# Designing a nanobody against an acetolactate synthase small subunit

The target is the acetolactate synthase small subunit from Methanosphaera sp.

Target sequence: KLIEVIKVREMKPEQTIRRQLALLKIHAPTEQDKSEIIQYTNIFRGHVIDVTPKTITIEITGNPDKINALMDLLRPYGIKETAKTGITALTRGQKTL

Starting nanobody, numbered sequentially like the target: QVQLQESGGGLVQPGGSLRLSCAASGLTSSYHAMGWFRQAPGKEREFVAMIMRFVDHTDYADSVKGRFTISRDNGKNTVYLQMDSLKPEDTAVYYCAAAKGPPRLRFLASTVDSWGQGTQVTVSS

Here is the predicted structure of the unmutated complex.
């Protein structure tokens, strides 16, 4: 049985809700590095998931611009690993596809 | 090339209000913060307020907390400073500022990457 396709439209970013989840493992060999990374994580409303002597792993959700901004700010520490979901999108407000 | 254009300055009586705007052009995604500094004659340029472009985070100088509100449009290329309960000591040239990333989340004049030309705000009876 075929799934009915009702509508398909190109969505402009400003007309959509876009969400993505990322896990970032960041080089953090000193307590100062850890403190700074935790401060950025809190500002971006992310969560610390794991801490080792030399790394911090954080979870961040939001639109891709927010996630990319945090990655850009954390890049000087060294981002060891990243894992991202695909982007999930819906139109804003009562409007439907 | 990044260009910042301020508007909204002027003369106002003590207790009055003004709203400053800063329109940015050429602002790349590497710029993470925008904000306002001010400089009174004979004084150093001082921090007033900052807002991050891609996350809802603001910061203010203690001298303006509760009176000034920084905001941005949805495009993240225009910032506003709503100034209420203005005092004579708020008299200054107000500069829009943009930075790629403030070290340790402080928005210092030395870390600003682009400045506007400034707009005069005068508060006098």
């Amino acid at each position: 049985k075929l799934i009915e396709v009702i509508k398909v439209r190109e969505m402009k970013p400003e007309q959509t809700i876009r969400r993505q989840l990322a896990l970032l493992k960041i080089h953090a060999p000193t307590e100062q590095d850890k403190s700074e990374i935790i401060q950025y994580t809190n500002i971006f409303r992310g969560h610390v998931i794991d801490v080792t002597p030399k790394t911090i792993t954080i979870e961040i959700t939001g639109n891709p611009d927010k996630i990319n901004a945090l990655m850009d700010l954390l890049r000087p520490y060294g981002i060891k690993e990243t894992a991202k979901t695909g982007i999930t999108a819906l139109t804003r407000g009562q409007k439907t596809l | 090339q990044v260009q910042l254009q301020e508007s909204g300055g002027g003369l106002v009586q003590p207790g009055g209000s003004l709203r400053l705007s800063c329109a940015a052009s050429g602002l790349t995604s590497s710029y993470h913060a925008m904000g306002w500094f001010r400089q009174a004659p004979g004084k150093e340029r001082e921090f007033v307020a900052m807002i991050m472009r891609f996350v809802d985070h603001t910061d203010y100088a203690d001298s303006v907390k509760g009176r000034f509100t920084i905001s941005r449009d949805n495009g993240k290329n225009t910032v506003y400073l709503q100034m209420d309960s203005l005092k004579p000591e708020d008299t200054a040239v107000y500069y829009c500022a943009a930075a790629k990333g403030p070290p340790r989340l402080r928005f210092l004049a030395s870390t600003v990457d682009s400045w506007g030309q400034g707009t005069q705000v005068t508060v006098s009876s």

All structures and outcomes here are computed predictions of the binding interface, not measurements.

Step 1. F54W and V55P alter the nanobody's CDR2 loop, where F54 rests on target D65 and A69, and V55 on target I43 and F44. Predicted affinity is much lower than for the starting design, which remains the current lead. No reliable pose emerges. Tryptophan may be too bulky, or proline may distort the loop.

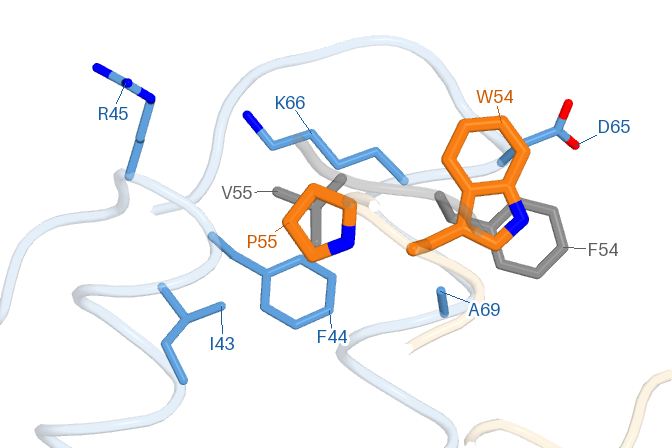
F54W and V55P near target I43, F44, D65 and A69, with old side chains gray, new ones orange and target residues blue. These views use one predicted model apiece and draw its polar contacts as dashes; a bond that most other predictions lack is treated as absent in the text.

Step 2. H57W enlarges a CDR2 residue that lies against target I43. Predicted affinity is about the same, so H57 stays. Tryptophan also meets I43, but its larger ring finds no new partner.

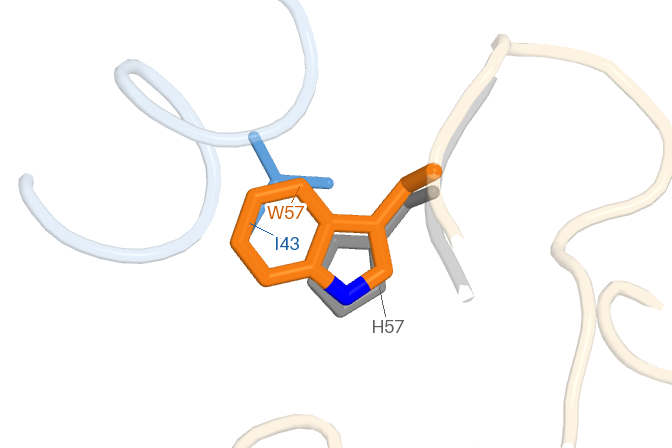
H57W beside target I43.

Step 3. T111N changes a CDR3 residue with no stable target contact. The variant is predicted to bind about as well as the current lead and is not kept. Asparagine makes no stable contact either, which probably explains the indifference.

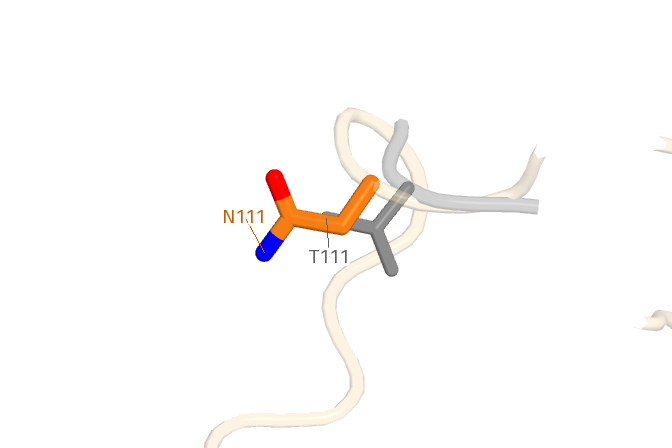
T111N, with no target residue close enough to draw.

Step 4. S30W replaces a CDR1 serine that grazes target D72, and R104P removes a CDR3 arginine that packs and forms a salt bridge with target E36. The pair is predicted to bind worse and is dropped. With no dependable pose, added bulk, lost charge and a constrained backbone all remain possible causes.

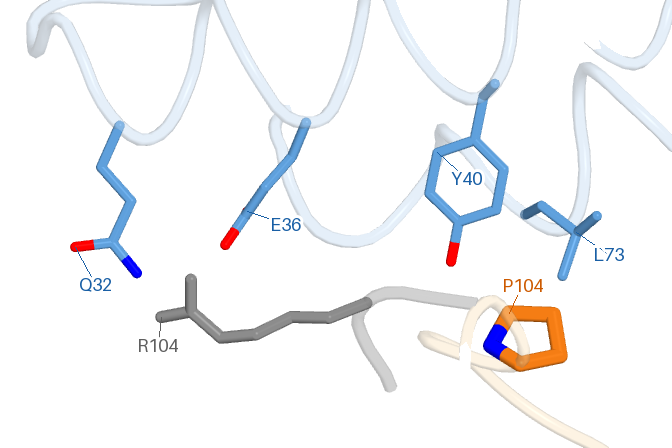
R104P laid onto the earlier design's pose, near target Q32, E36, Y40 and L73.

Step 5. P102M replaces a CDR3 proline that only brushes target Y40. Predicted affinity is higher, and this becomes the current lead. The backbone of M102 now hydrogen-bonds to Y40. Unlike proline, methionine has a backbone NH and lets the loop flex, so the gain may owe more to the main chain than to the side chain.

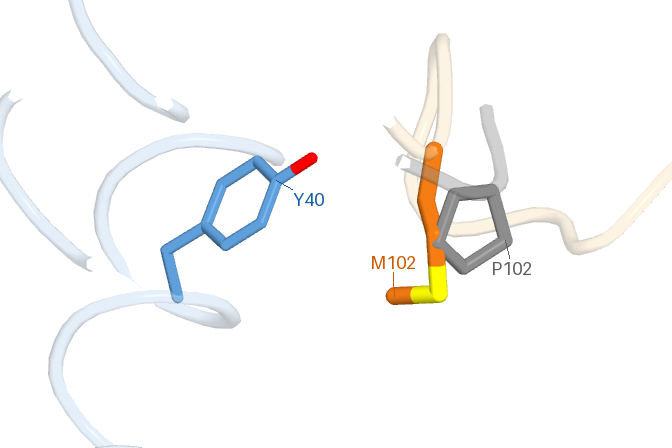
P102M beside target Y40.

Step 6. V55M lengthens the side chain on target I43 and F44, while K100I replaces a CDR3 lysine in marginal contact with target L73. Predicted affinity is far lower, and neither is kept. The nanobody has no convincing placement, so the cause is unclear, although methionine may crowd valine's site.

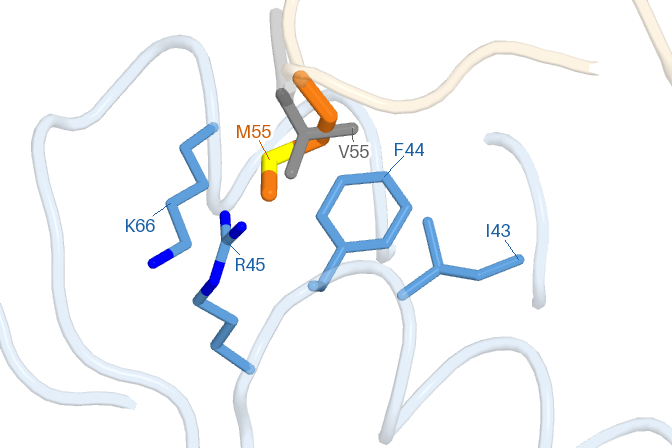
V55M near target I43, F44, R45 and K66.

Step 7. V55L changes the same valine, along with D56V, whose aspartate just reaches target R45. This variant is predicted to bind much worse and is discarded. Its pose is uncertain. Leucine keeps the hydrophobic character but changes the shape, and losing the polar aspartate could also unsettle CDR2.

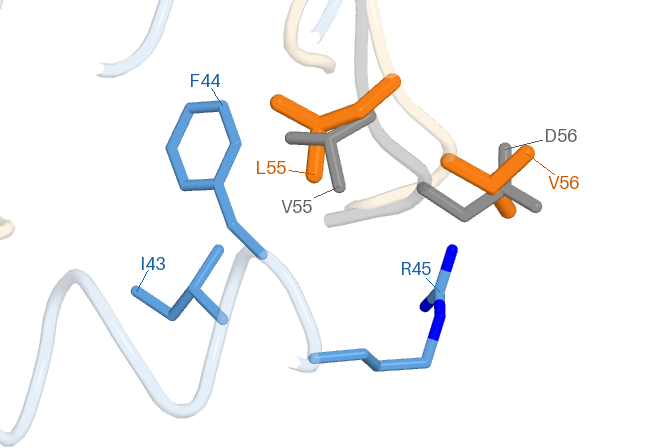
V55L and D56V near target I43, F44 and R45.

Step 8. V55F and L105F put aromatic rings in place of the valine on target I43 and F44 and the CDR3 leucine on target E36, Q39 and Y40. The current lead stands, as predicted affinity is much lower. No trustworthy pose results, and either ring might be too large to let the surfaces meet.

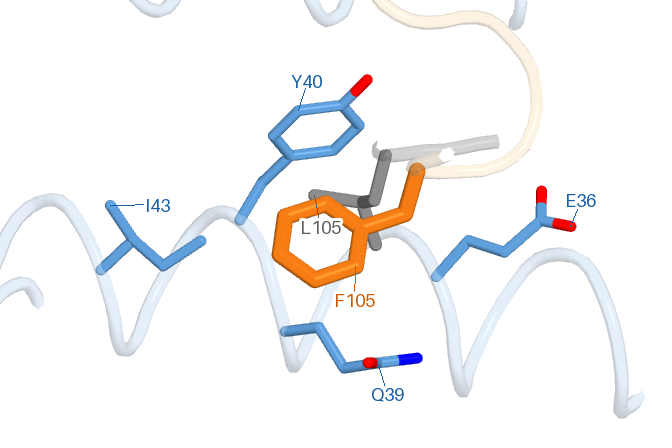
L105F near target E36, Q39, Y40 and I43.

Step 9. R104S shortens the arginine paired with target E36, and L105W enlarges the leucine on target E36, Q39 and Y40. Predicted affinity is lower, so both are dropped. S104 hardly reaches E36, while W105 lies on Q39, Y40 and I43. The pair seems to loosen the hold on E36 without adequate compensation.

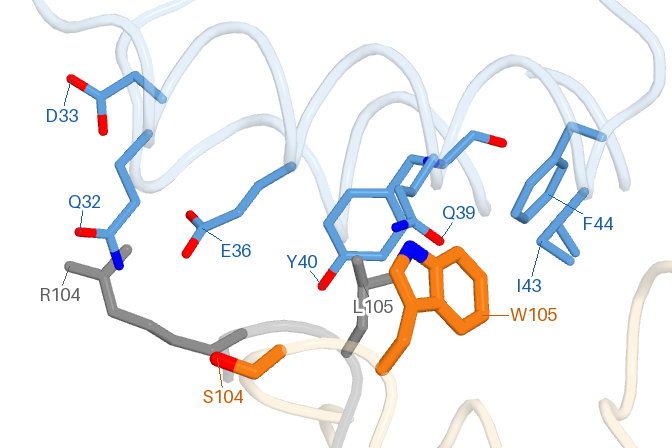
R104S and L105W near target D33, E36, Q39, Y40 and I43.

Step 10. V55N, on its own, makes the residue against target I43 and F44 polar. It is predicted to bind worse, and valine stays. Asparagine only skims those two residues. Because it is close to valine in size, this suggests that the patch needs a nonpolar partner.

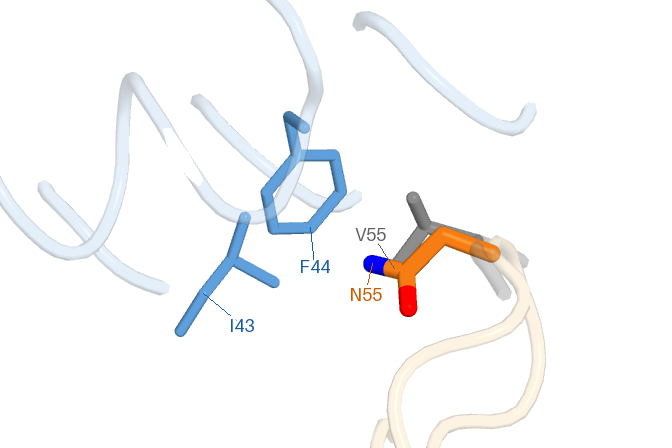
V55N beside target I43 and F44.

Step 11. A33I enlarges a CDR1 alanine with no lasting target contact, and F54I replaces the ring on target D65 and A69. Together they are predicted to bind better and give the new current lead. I33 lightly touches target L73, and I54 adds target F44 and K66 to the old contacts. Nanobody M52 gains target I43 as V55 loses it, and nanobody R104 gains a salt bridge to target D33. The loops appear to fit more closely, though neither mutation can take the credit alone.

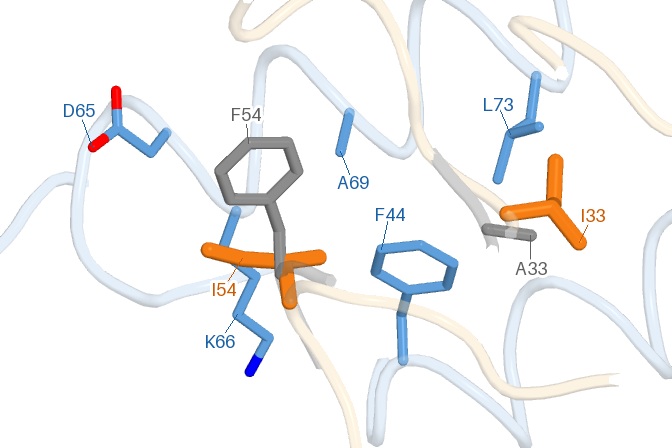
A33I and F54I near target F44, D65, K66, A69 and L73.

Step 12. M52L changes the CDR2 methionine on target I43 and F44, and I54F restores the ring where isoleucine meets target F44, D65, K66 and A69. Predicted affinity is essentially unchanged, so M52 and I54 stay. L52 retains only F44, and F54 only D65 and A69. The contacts do not explain why this narrower footprint does as well.

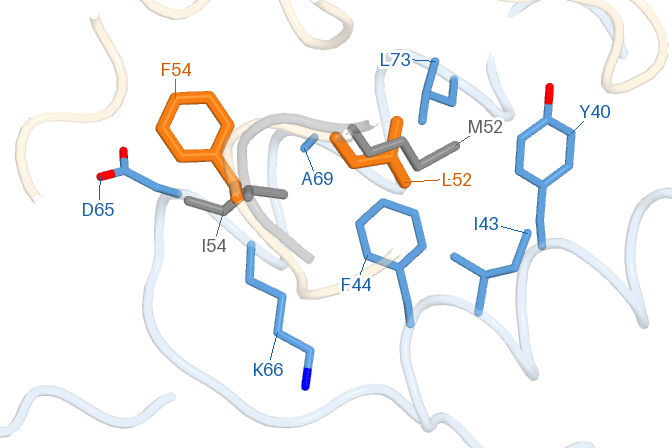
M52L and I54F near target I43, F44, D65, K66 and A69.

Step 13. H32K replaces a CDR1 histidine that sits on target A69, D72 and L73 and hydrogen-bonds to D72. Predicted affinity is lower, and histidine is retained. Lysine keeps the same neighbors and forms a salt bridge with D72. A flexible chain that is costly to strip of water may suit this site less than a compact ring.

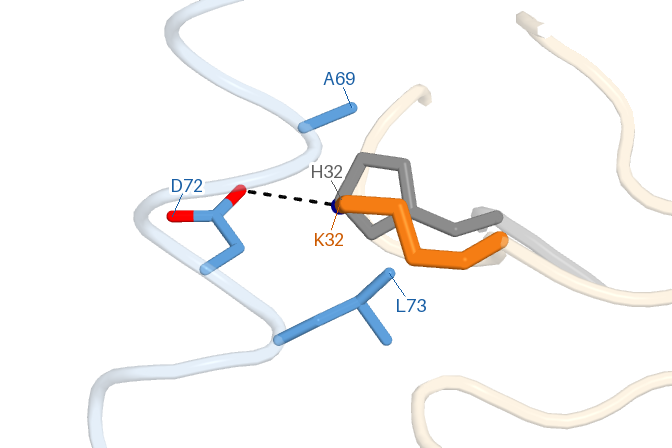
H32K beside target A69, D72 and L73.

Step 14. I33V trims the isoleucine grazing target L73, and R104M removes the charge that pairs with target D33 and E36. The variant is predicted to bind worse and is set aside. V33 has no steady contact, M104 scarcely meets E36, and nanobody M52 loses target I43. Lost salt bridges and looser packing could both contribute.

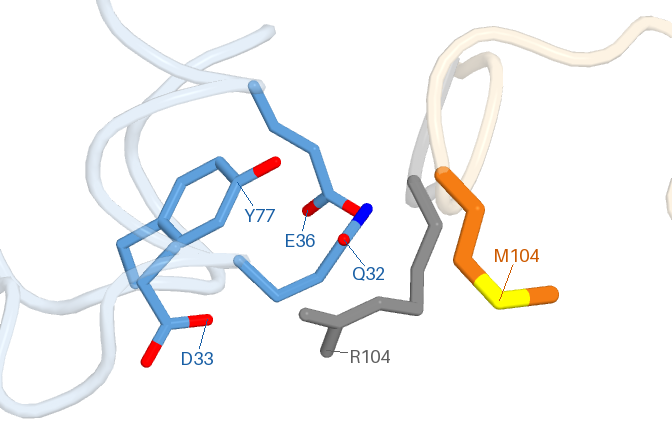
R104M near target Q32, D33, E36 and Y77.

Step 15. L105H puts a polar ring in place of the leucine on target E36, Q39 and Y40. Leucine stays, because predicted affinity is lower. H105 keeps those contacts and hydrogen-bonds to the E36 backbone, but nanobody M52 loses target I43 and R104 loses its bridge to target D33. The new bond apparently does not repay the disturbance elsewhere.

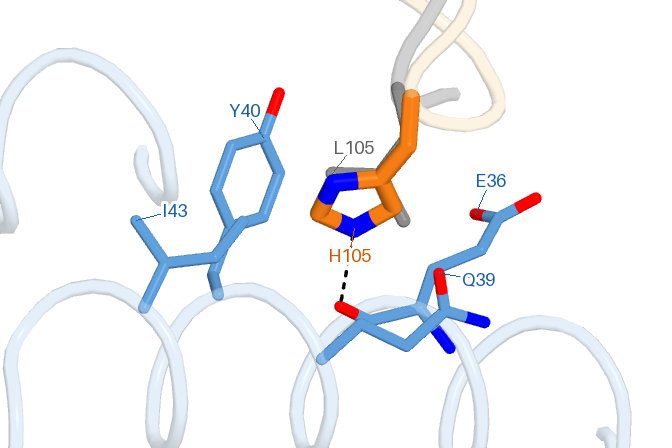
L105H near target E36, Q39, Y40 and I43.

Step 16. G101N adds a side chain to a CDR3 glycine that brushes target L73, and L105E charges the position on target E36, Q39 and Y40. The pair is predicted to bind far worse and is rejected. The pose shifts: N101 and M102 meet target I43, while E105 forms a salt bridge with target R92 and a backbone hydrogen bond to target N63. Nanobody H32 loses its bond to target D72, and I54 leaves target K66. Repulsion from E36 or crowding at position 101 might drive the move.

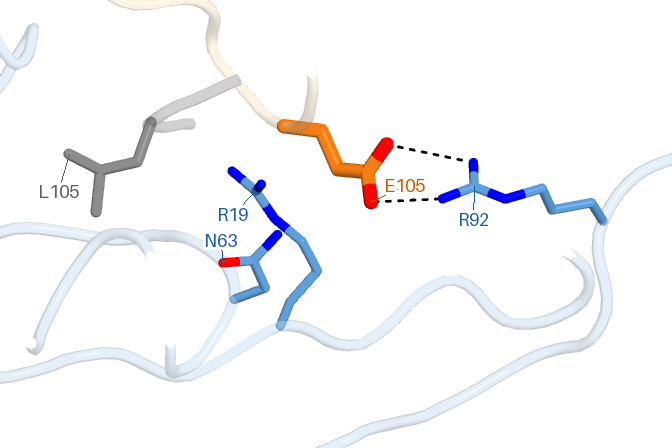
L105E near target R19, N63 and R92, with the old binder laid onto the new pose.

Step 17. P103K replaces a CDR3 proline with no consistent target contact, and R104G removes the side chain bridging target D33 and E36. Predicted affinity is higher, and both enter the current lead. K103 has no stable contact either, but the G104 backbone hydrogen-bonds to target Y40. M102 trades its own bond to Y40 for packing, and nanobody M52 also reaches that ring. A more flexible loop may settle around Y40 well enough to offset the lost salt bridges, which the earlier variants at 104 may have been unable to do. The two mutations' shares remain unknown.

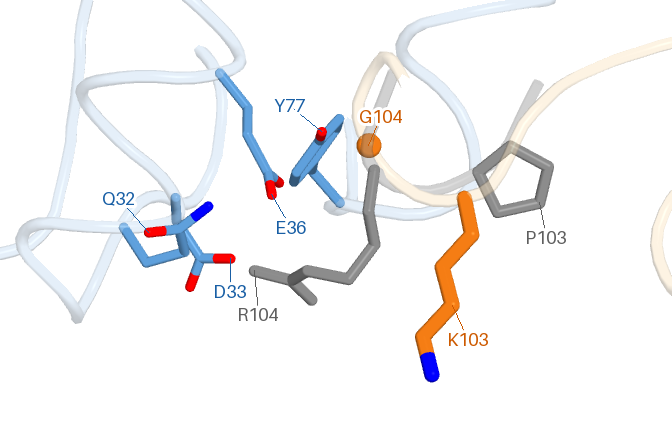
P103K and R104G near target Q32, D33, E36 and Y77.

The best design overall carries A33I, F54I, P102M, P103K and R104G. It is predicted to bind far better than the start, with a confidently modelled interface.

Final sequence: QVQLQESGGGLVQPGGSLRLSCAASGLTSSYHIMGWFRQAPGKEREFVAMIMRIVDHTDYADSVKGRFTISRDNGKNTVYLQMDSLKPEDTAVYYCAAAKGMKGLRFLASTVDSWGQGTQVTVSS

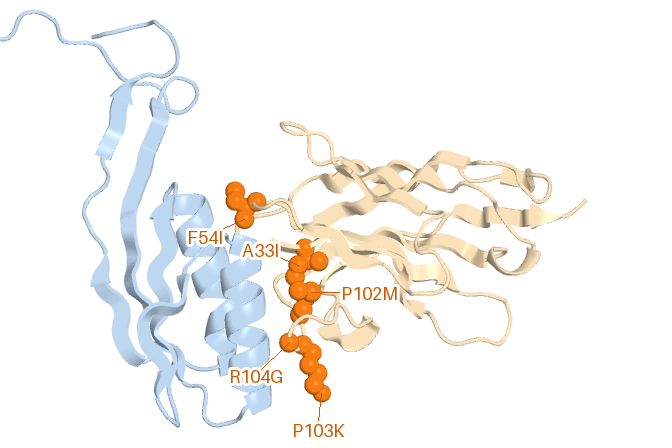
The final complex, with the target pale blue, the binder pale orange and side chains that differ from the start as orange spheres.

The predictions favor a binder that covers the helical, largely nonpolar surface around target Y40, I43, F44 and L73. In CDR1, histidine suits position 32, packing and bonding to target D72. In CDR2, hydrophobic M52 spans that surface, I54 fits among target F44, D65, K66 and A69, and small, nonpolar V55 meets F44 and K66. Leucine at 52 with phenylalanine at 54 is tolerated, as is histidine or tryptophan at 57 against target I43. In CDR3, the predictions favor methionine at 102 and a flexible backbone, with glycine at 104, against target Y40, followed by leucine at 105 on target E36, Q39 and Y40.

They disfavor lysine at 32, asparagine at 55 and histidine at 105. Larger residues or proline at 55, and aromatic or acidic ones at 105, also look risky, although these appear only alongside other mutations. A new salt bridge or hydrogen bond is a poor guide by itself, especially when packing elsewhere is lost.